Scientist: The target is the ArnR1-like winged helix-turn-helix domain-containing protein from a Candidatus Bathyarchaeota archaeon.

Target sequence: MYTINISSFISGFLARSFKYRDRTTIVTDILKSISNSPFGKKKTQIMQSANLNYTQANRYIKLLIMNGFILITDTETYKITTKGLRFLQTVEQQKIRTRLM

Starting minibinder: SEEERYERESEEVFRRELIAAVEARLGKTGTKLQILRAMEAVLYNPKFMARVIAKLRAKGIPPDSINAFQARVMEVTGRVGEATEAVEAAQ

The two are predicted to dock like this:
Amino acid sequence: MYTINISSFISGFLARSFKYRDRTTIVTDILKSISNSPFGKKKTQIMQSANLNYTQANRYIKLLIMNGFILITDTETYKITTKGLRFLQTVEQQKIRTRLM
Amino acid sequence: SEEERYERESEEVFRRELIAAVEARLGKTGTKLQILRAMEAVLYNPKFMARVIAKLRAKGIPPDSINAFQARVMEVTGRVGEATEAVEAAQ
Repeated sequence: MYTINISSFISGFLARSFKYRDRTTIVTDILKSISNSPFGKKKTQIMQSANLNYTQANRYIKLLIMNGFILITDTETYKITTKGLRFLQTVEQQKIRTRLM
Repeated sequence: SEEERYERESEEVFRRELIAAVEARLGKTGTKLQILRAMEAVLYNPKFMARVIAKLRAKGIPPDSINAFQARVMEVTGRVGEATEAVEAAQ
């Protein structure tokens, strides 16, 4: 039986996650894919364009809806929100600043 | 930079809140699987992230920085889910 200290485990997990800084992120890939379609995309289209399996797509779409970055329409397509677009603009602005420096 | 400061402050608030919420569920120790499942339960509760955002706002962290951090939290949440599945598959 192996129990471990919760504070230590979580701190280590987060330190790796935050310091790793994977620039090719699933969240960004999904948002870029959806933003390229003015009427939104169906889940299968998102899976194809962002190279996701079914489990990943369901997980990240749920998170994106919960956090207000995308919404589901009456036709079961997913559209980017103003909040999602502002995030993508922030990412693009940082790329421009990095190149100019 | 100022953005790097906001990021560090946001990470610290999030870390403290997540630890507190998981410890409230489990106490101070647990198995790896217990901790991962509790983290997932906390992170999928929209009231948790709402509380974190409220604290970031109270510290004066700008809306665009909070928005960016929220996206990073979604990536962390995905990684917790992957880790949970990996541990479950090993049992």

Colleague: Every structure here, and every gain, loss or tie, is computed rather than measured.

Scientist: What does E23D+L36Y do to the starting binder?

Colleague: Predicted affinity is about unchanged, so the start remains the running best. In helix 1, D23 keeps the contact with target I6. In helix 2, Y36 reaches target F13 as well as F9, but binder L26, M39 and R79 lose contacts, perhaps cancelling the gain.

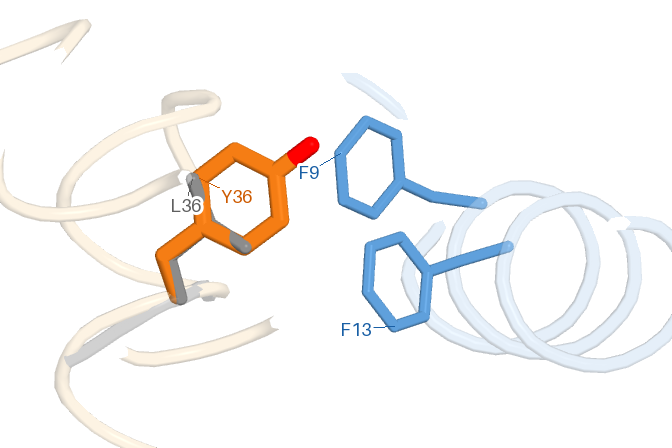
L36Y beside target F9 and F13, with the old side chain gray, the new one orange and target residues blue. Each close-up shows one of several predicted models, with close polar atoms joined by dashes; the text counts only contacts that most of the models share.

Scientist: What about A71V+R72Q, in helix 4?

Colleague: This design outperforms the start in silico and becomes the running best. Valine keeps alanine's contacts with target F69 and F87 and adds V27. Glutamine gives up arginine's packing and backbone hydrogen bond with target F18, but removes a positive charge near target R21. Fuller packing, less repulsion or both could be responsible.

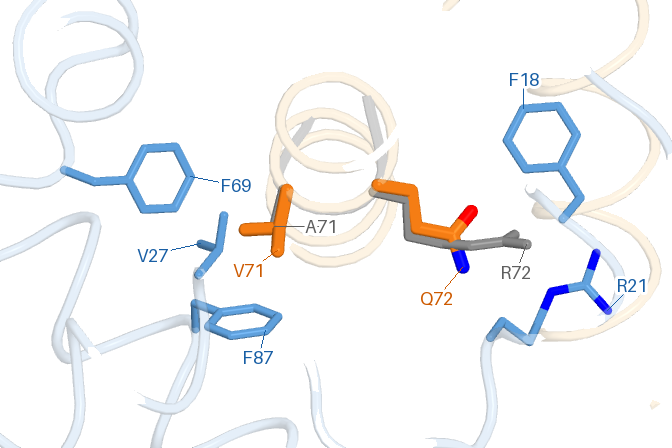
A71V+R72Q with target F18, R21, V27, F69 and F87.

Scientist: And E75N, further along that helix?

Colleague: Predicted affinity holds steady, and E75 stays. Asparagine still rests against target V27 but loses glutamate's hydrogen bonds to target T25 and the backbone of I26 and V27, suggesting that these bonds are dispensable.

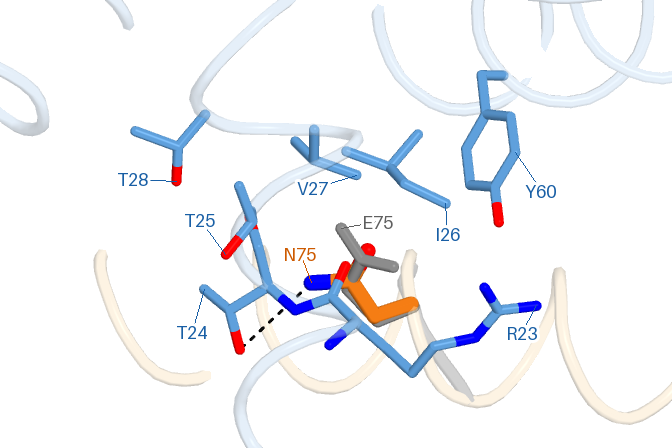
E75N near target T25, I26 and V27.

Scientist: How does E11Q fare in helix 1?

Colleague: Predicted affinity increases, and Q11 joins the running best. Both side chains lie against target F18, but the neutral amide loses a salt bridge to target R21. The contacts don't explain the improvement.

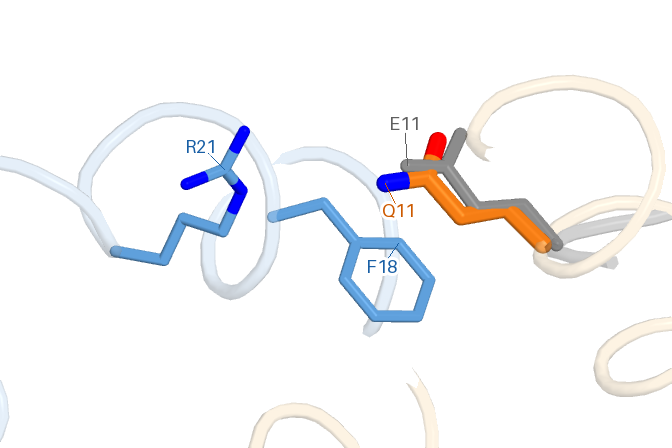
E11Q beside target F18 and R21.

Scientist: What happens with T29E+T77M?

Colleague: The pair is expected to reduce affinity sharply and is dropped. Loop residue 29 keeps target I4 and gains a hydrogen bond to T3, while residue 77 in helix 4 still meets target L63. Binder M39 loses target F9, and binder P46 loses target M66. The longer side chains may disturb the fit, but neither can be blamed alone.

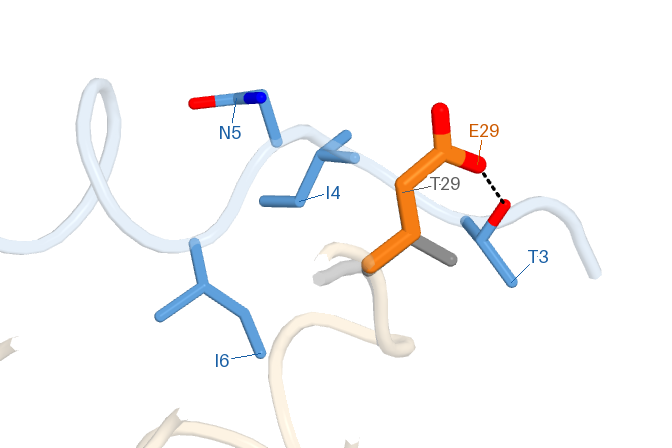
T29E alongside target T3, I4, N5 and I6.

Scientist: And M49T, in helix 3?

Colleague: It ties with the running best in silico and is not kept. Either side chain only grazes target N67, which may be why size matters little here.

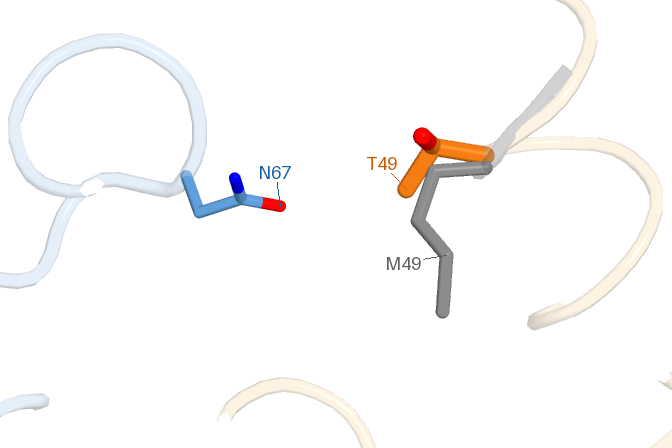
M49T near target N67.

Scientist: What does the reversion V71A do?

Colleague: Predicted affinity decreases greatly, so V71 stays. Alanine retains target F87 but loses V27 and F69, and binder V76 parts from target L14. This isolates position 71, where the branched valine appears to fill a hydrophobic patch that a methyl group cannot span.

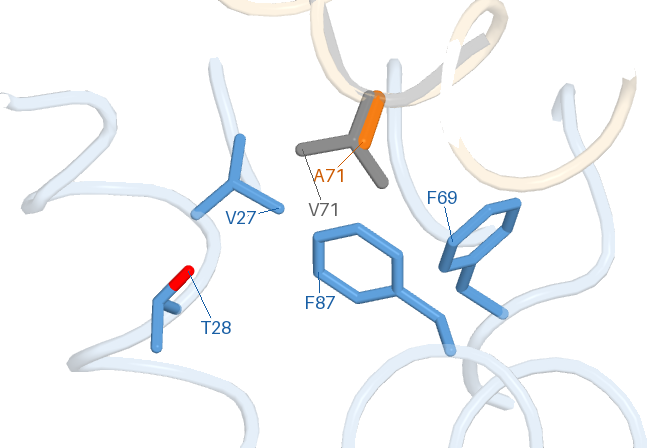
V71A among target V27, F69 and F87.

Scientist: How about G30A+I53V?

Colleague: Expected affinity is much the same, and neither is carried forward. Loop residue 30 keeps its backbone hydrogen bond to target I4, and the added methyl meets target I6. Position 53 in helix 3 has no lasting target contact either way. Binder N67 loses some contacts without evident net cost.

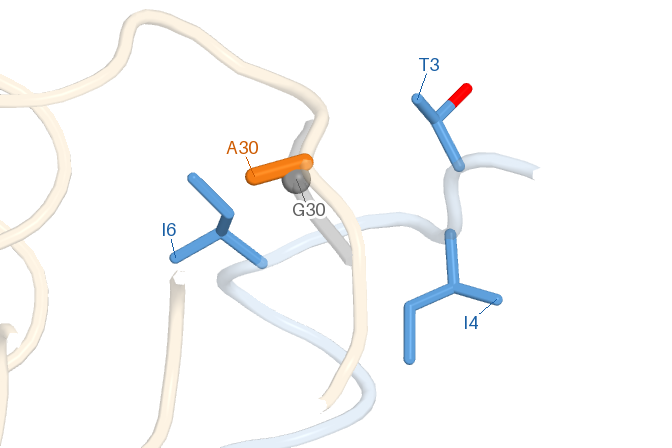
G30A with target T3, I4 and I6.

Scientist: And Y44T, in helix 2?

Colleague: The prediction is level, so Y44 remains. Tyrosine lies against target K62 and L63, whereas threonine only brushes target L63 and M66. The ring's packing seems to contribute little.

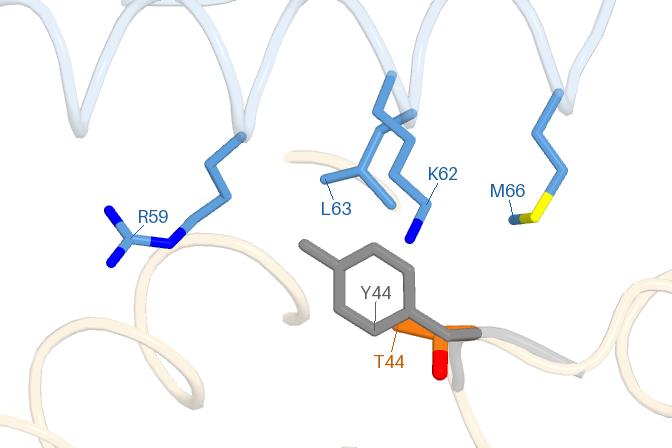
Y44T near target K62, L63 and M66.

Scientist: What comes of N67A+A68Q, in helix 4?

Colleague: The design underperforms in silico and is set aside. Binder residue 67 trades target F69 and K83, including a backbone hydrogen bond, for F87 and T90. Residue 68 moves from target F87 to Q94. Binder D64 switches its salt bridge from target R86 to R97, and binder Q70 loses its hydrogen bond to target N67, suggesting that this end of the helix shifts.

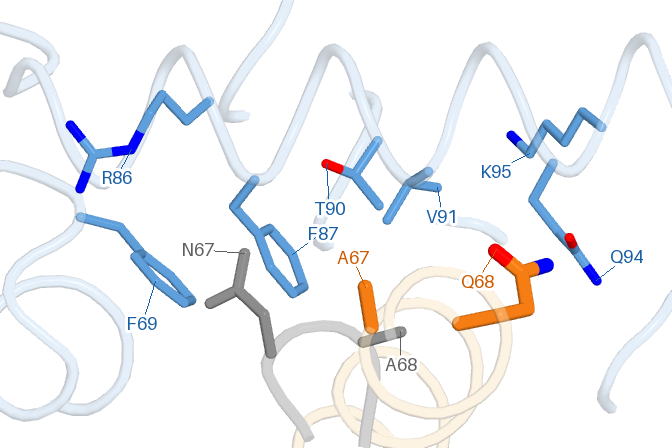
N67A+A68Q with target F69, R86, F87, T90 and Q94.

Scientist: And A68Q+G81A, in the same helix?

Colleague: Predicted affinity decreases steeply, and both are discarded. Q68 again leaves target F87, now touching T90 and hydrogen bonding to Q94, while binder A81 settles against target R59. Binder D64 again loses target R86. Glutamine may be too large at 68, although neither design tests it alone.

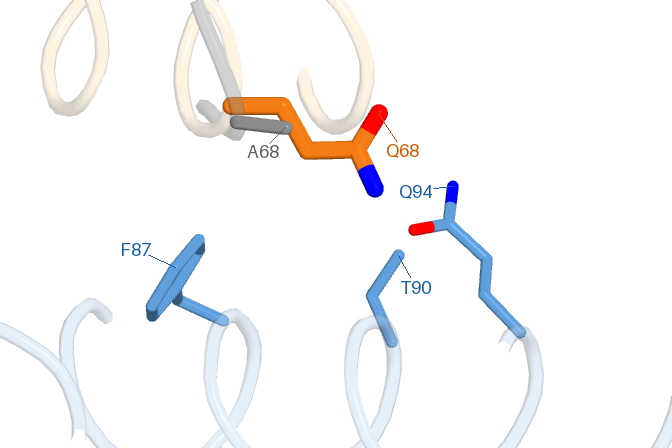
A68Q beside target F87, T90 and Q94.

Scientist: What about E82W, also in helix 4?

Colleague: It is expected to reduce affinity greatly, so E82 stays. Glutamate skims target Q56, R59 and Y60, whereas tryptophan presses against Q56. Far along the helix, binder N67 loses target F69 and K83. A bulky ring at this polar edge may displace the helix.

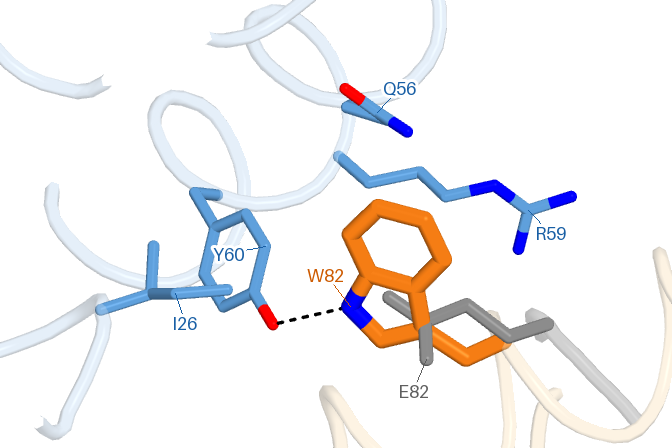
E82W near target Q56, R59 and Y60.

Scientist: How does L26R do in helix 1?

Colleague: It matches the running best in silico and is not adopted. Arginine contacts target I6 as leucine does, plausibly through the nonpolar stretch of its side chain.

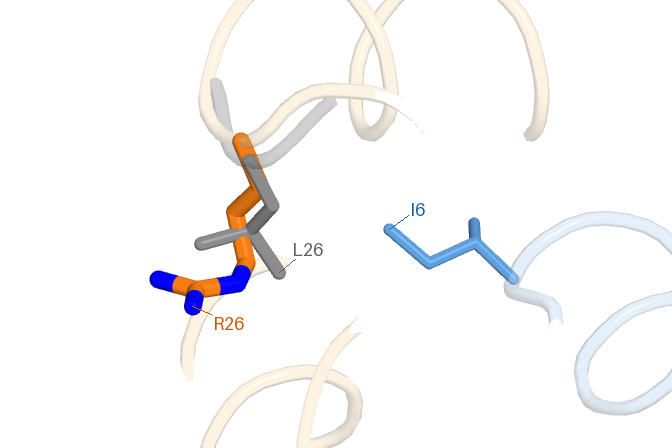
L26R beside target I6.

Scientist: And E23S, a turn earlier?

Colleague: Predicted affinity hardly moves, and E23 remains. Serine almost loses glutamate's contact with target I6. Together with the aspartate design, this suggests a tolerant position.

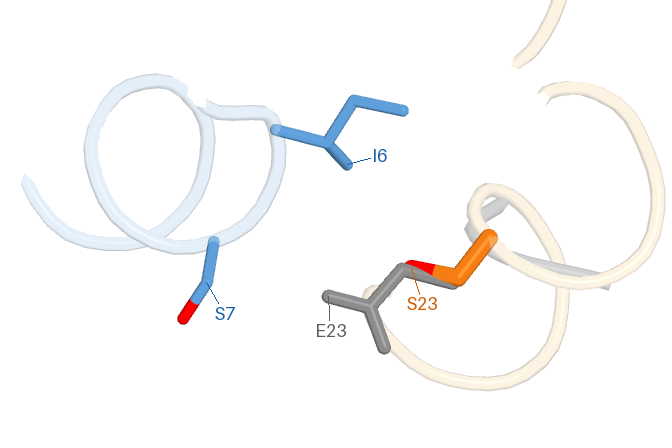
E23S near target I6 and S7.

Scientist: What does M74L+E75W do in helix 4?

Colleague: It underperforms by a wide margin in silico and is dropped. Leucine keeps target V27, L63, N67 and F69 but misses L64, which the longer methionine reaches. Tryptophan loses glutamate's hydrogen bonds to the target backbone and makes only glancing contact. Since E75N sheds those bonds harmlessly, tryptophan's bulk or leucine's poorer fit is the likelier cause.

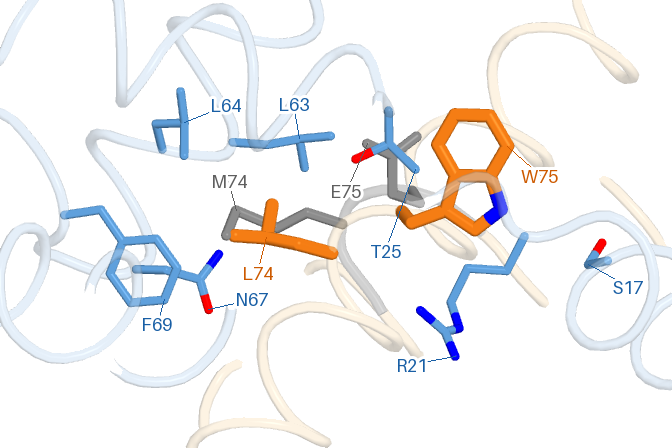
M74L+E75W with target T25, L63, L64, N67 and F69.

Scientist: And R15A, in helix 1?

Colleague: No real change in affinity is predicted, so R15 stays. Alanine gives up the hydrogen bond and packing with target S11 and scarcely reaches L14. Arginine's bond may be worth little because water competes for it.

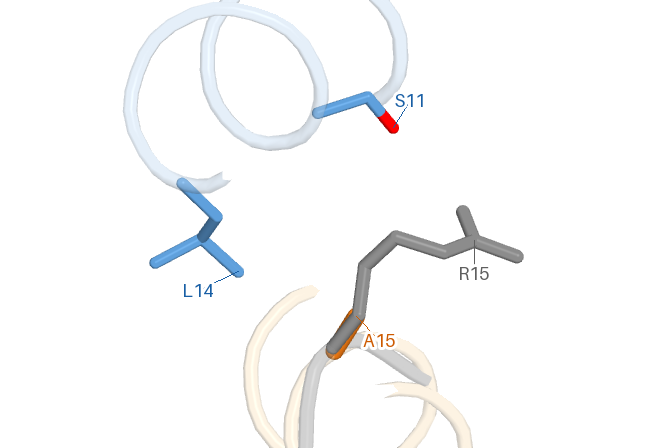
R15A beside target S11 and L14.

Scientist: Which design is best overall?

Colleague: The one carrying E11Q+A71V+R72Q, which outperforms the start in silico and has a confidently predicted interface.

Its sequence: SEEERYERESQEVFRRELIAAVEARLGKTGTKLQILRAMEAVLYNPKFMARVIAKLRAKGIPPDSINAFQVQVMEVTGRVGEATEAVEAAQ

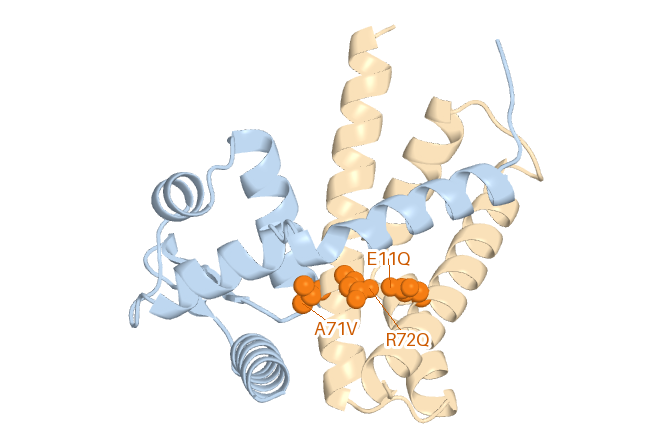
The final complex, with the target pale blue, the binder pale orange and the side chains of E11Q+A71V+R72Q as orange spheres.

Scientist: So what does this target want from a binder?

Colleague: The predictions favor snug hydrophobic packing from helix 4 against target V27, L63, L64, F69 and F87. Valine at binder position 71 has the clearest support, while methionine at 74 and a small residue at 68 are suggested only by paired mutations. Near target F18 and R21, neutral glutamine is favored at 11 and compatible at 72.

In the modelled complex, nonpolar binder residues F14, L18, I19, V22, I35 and M39 cover the target helix from I6 to F18, and the backbone at binder 28 and 30 pairs with target I6 and I4, though no design tests whether these are required. Positions 15, 23, 26, 44 and 49 tolerate the substitutions tried, and 75 accepts asparagine.

The predictions disfavor alanine at 71, tryptophan at 82, both pairs containing A68Q, T29E+T77M and M74L+E75W. They point to filling the hydrophobic patch at 71 while avoiding extra bulk elsewhere along that helix.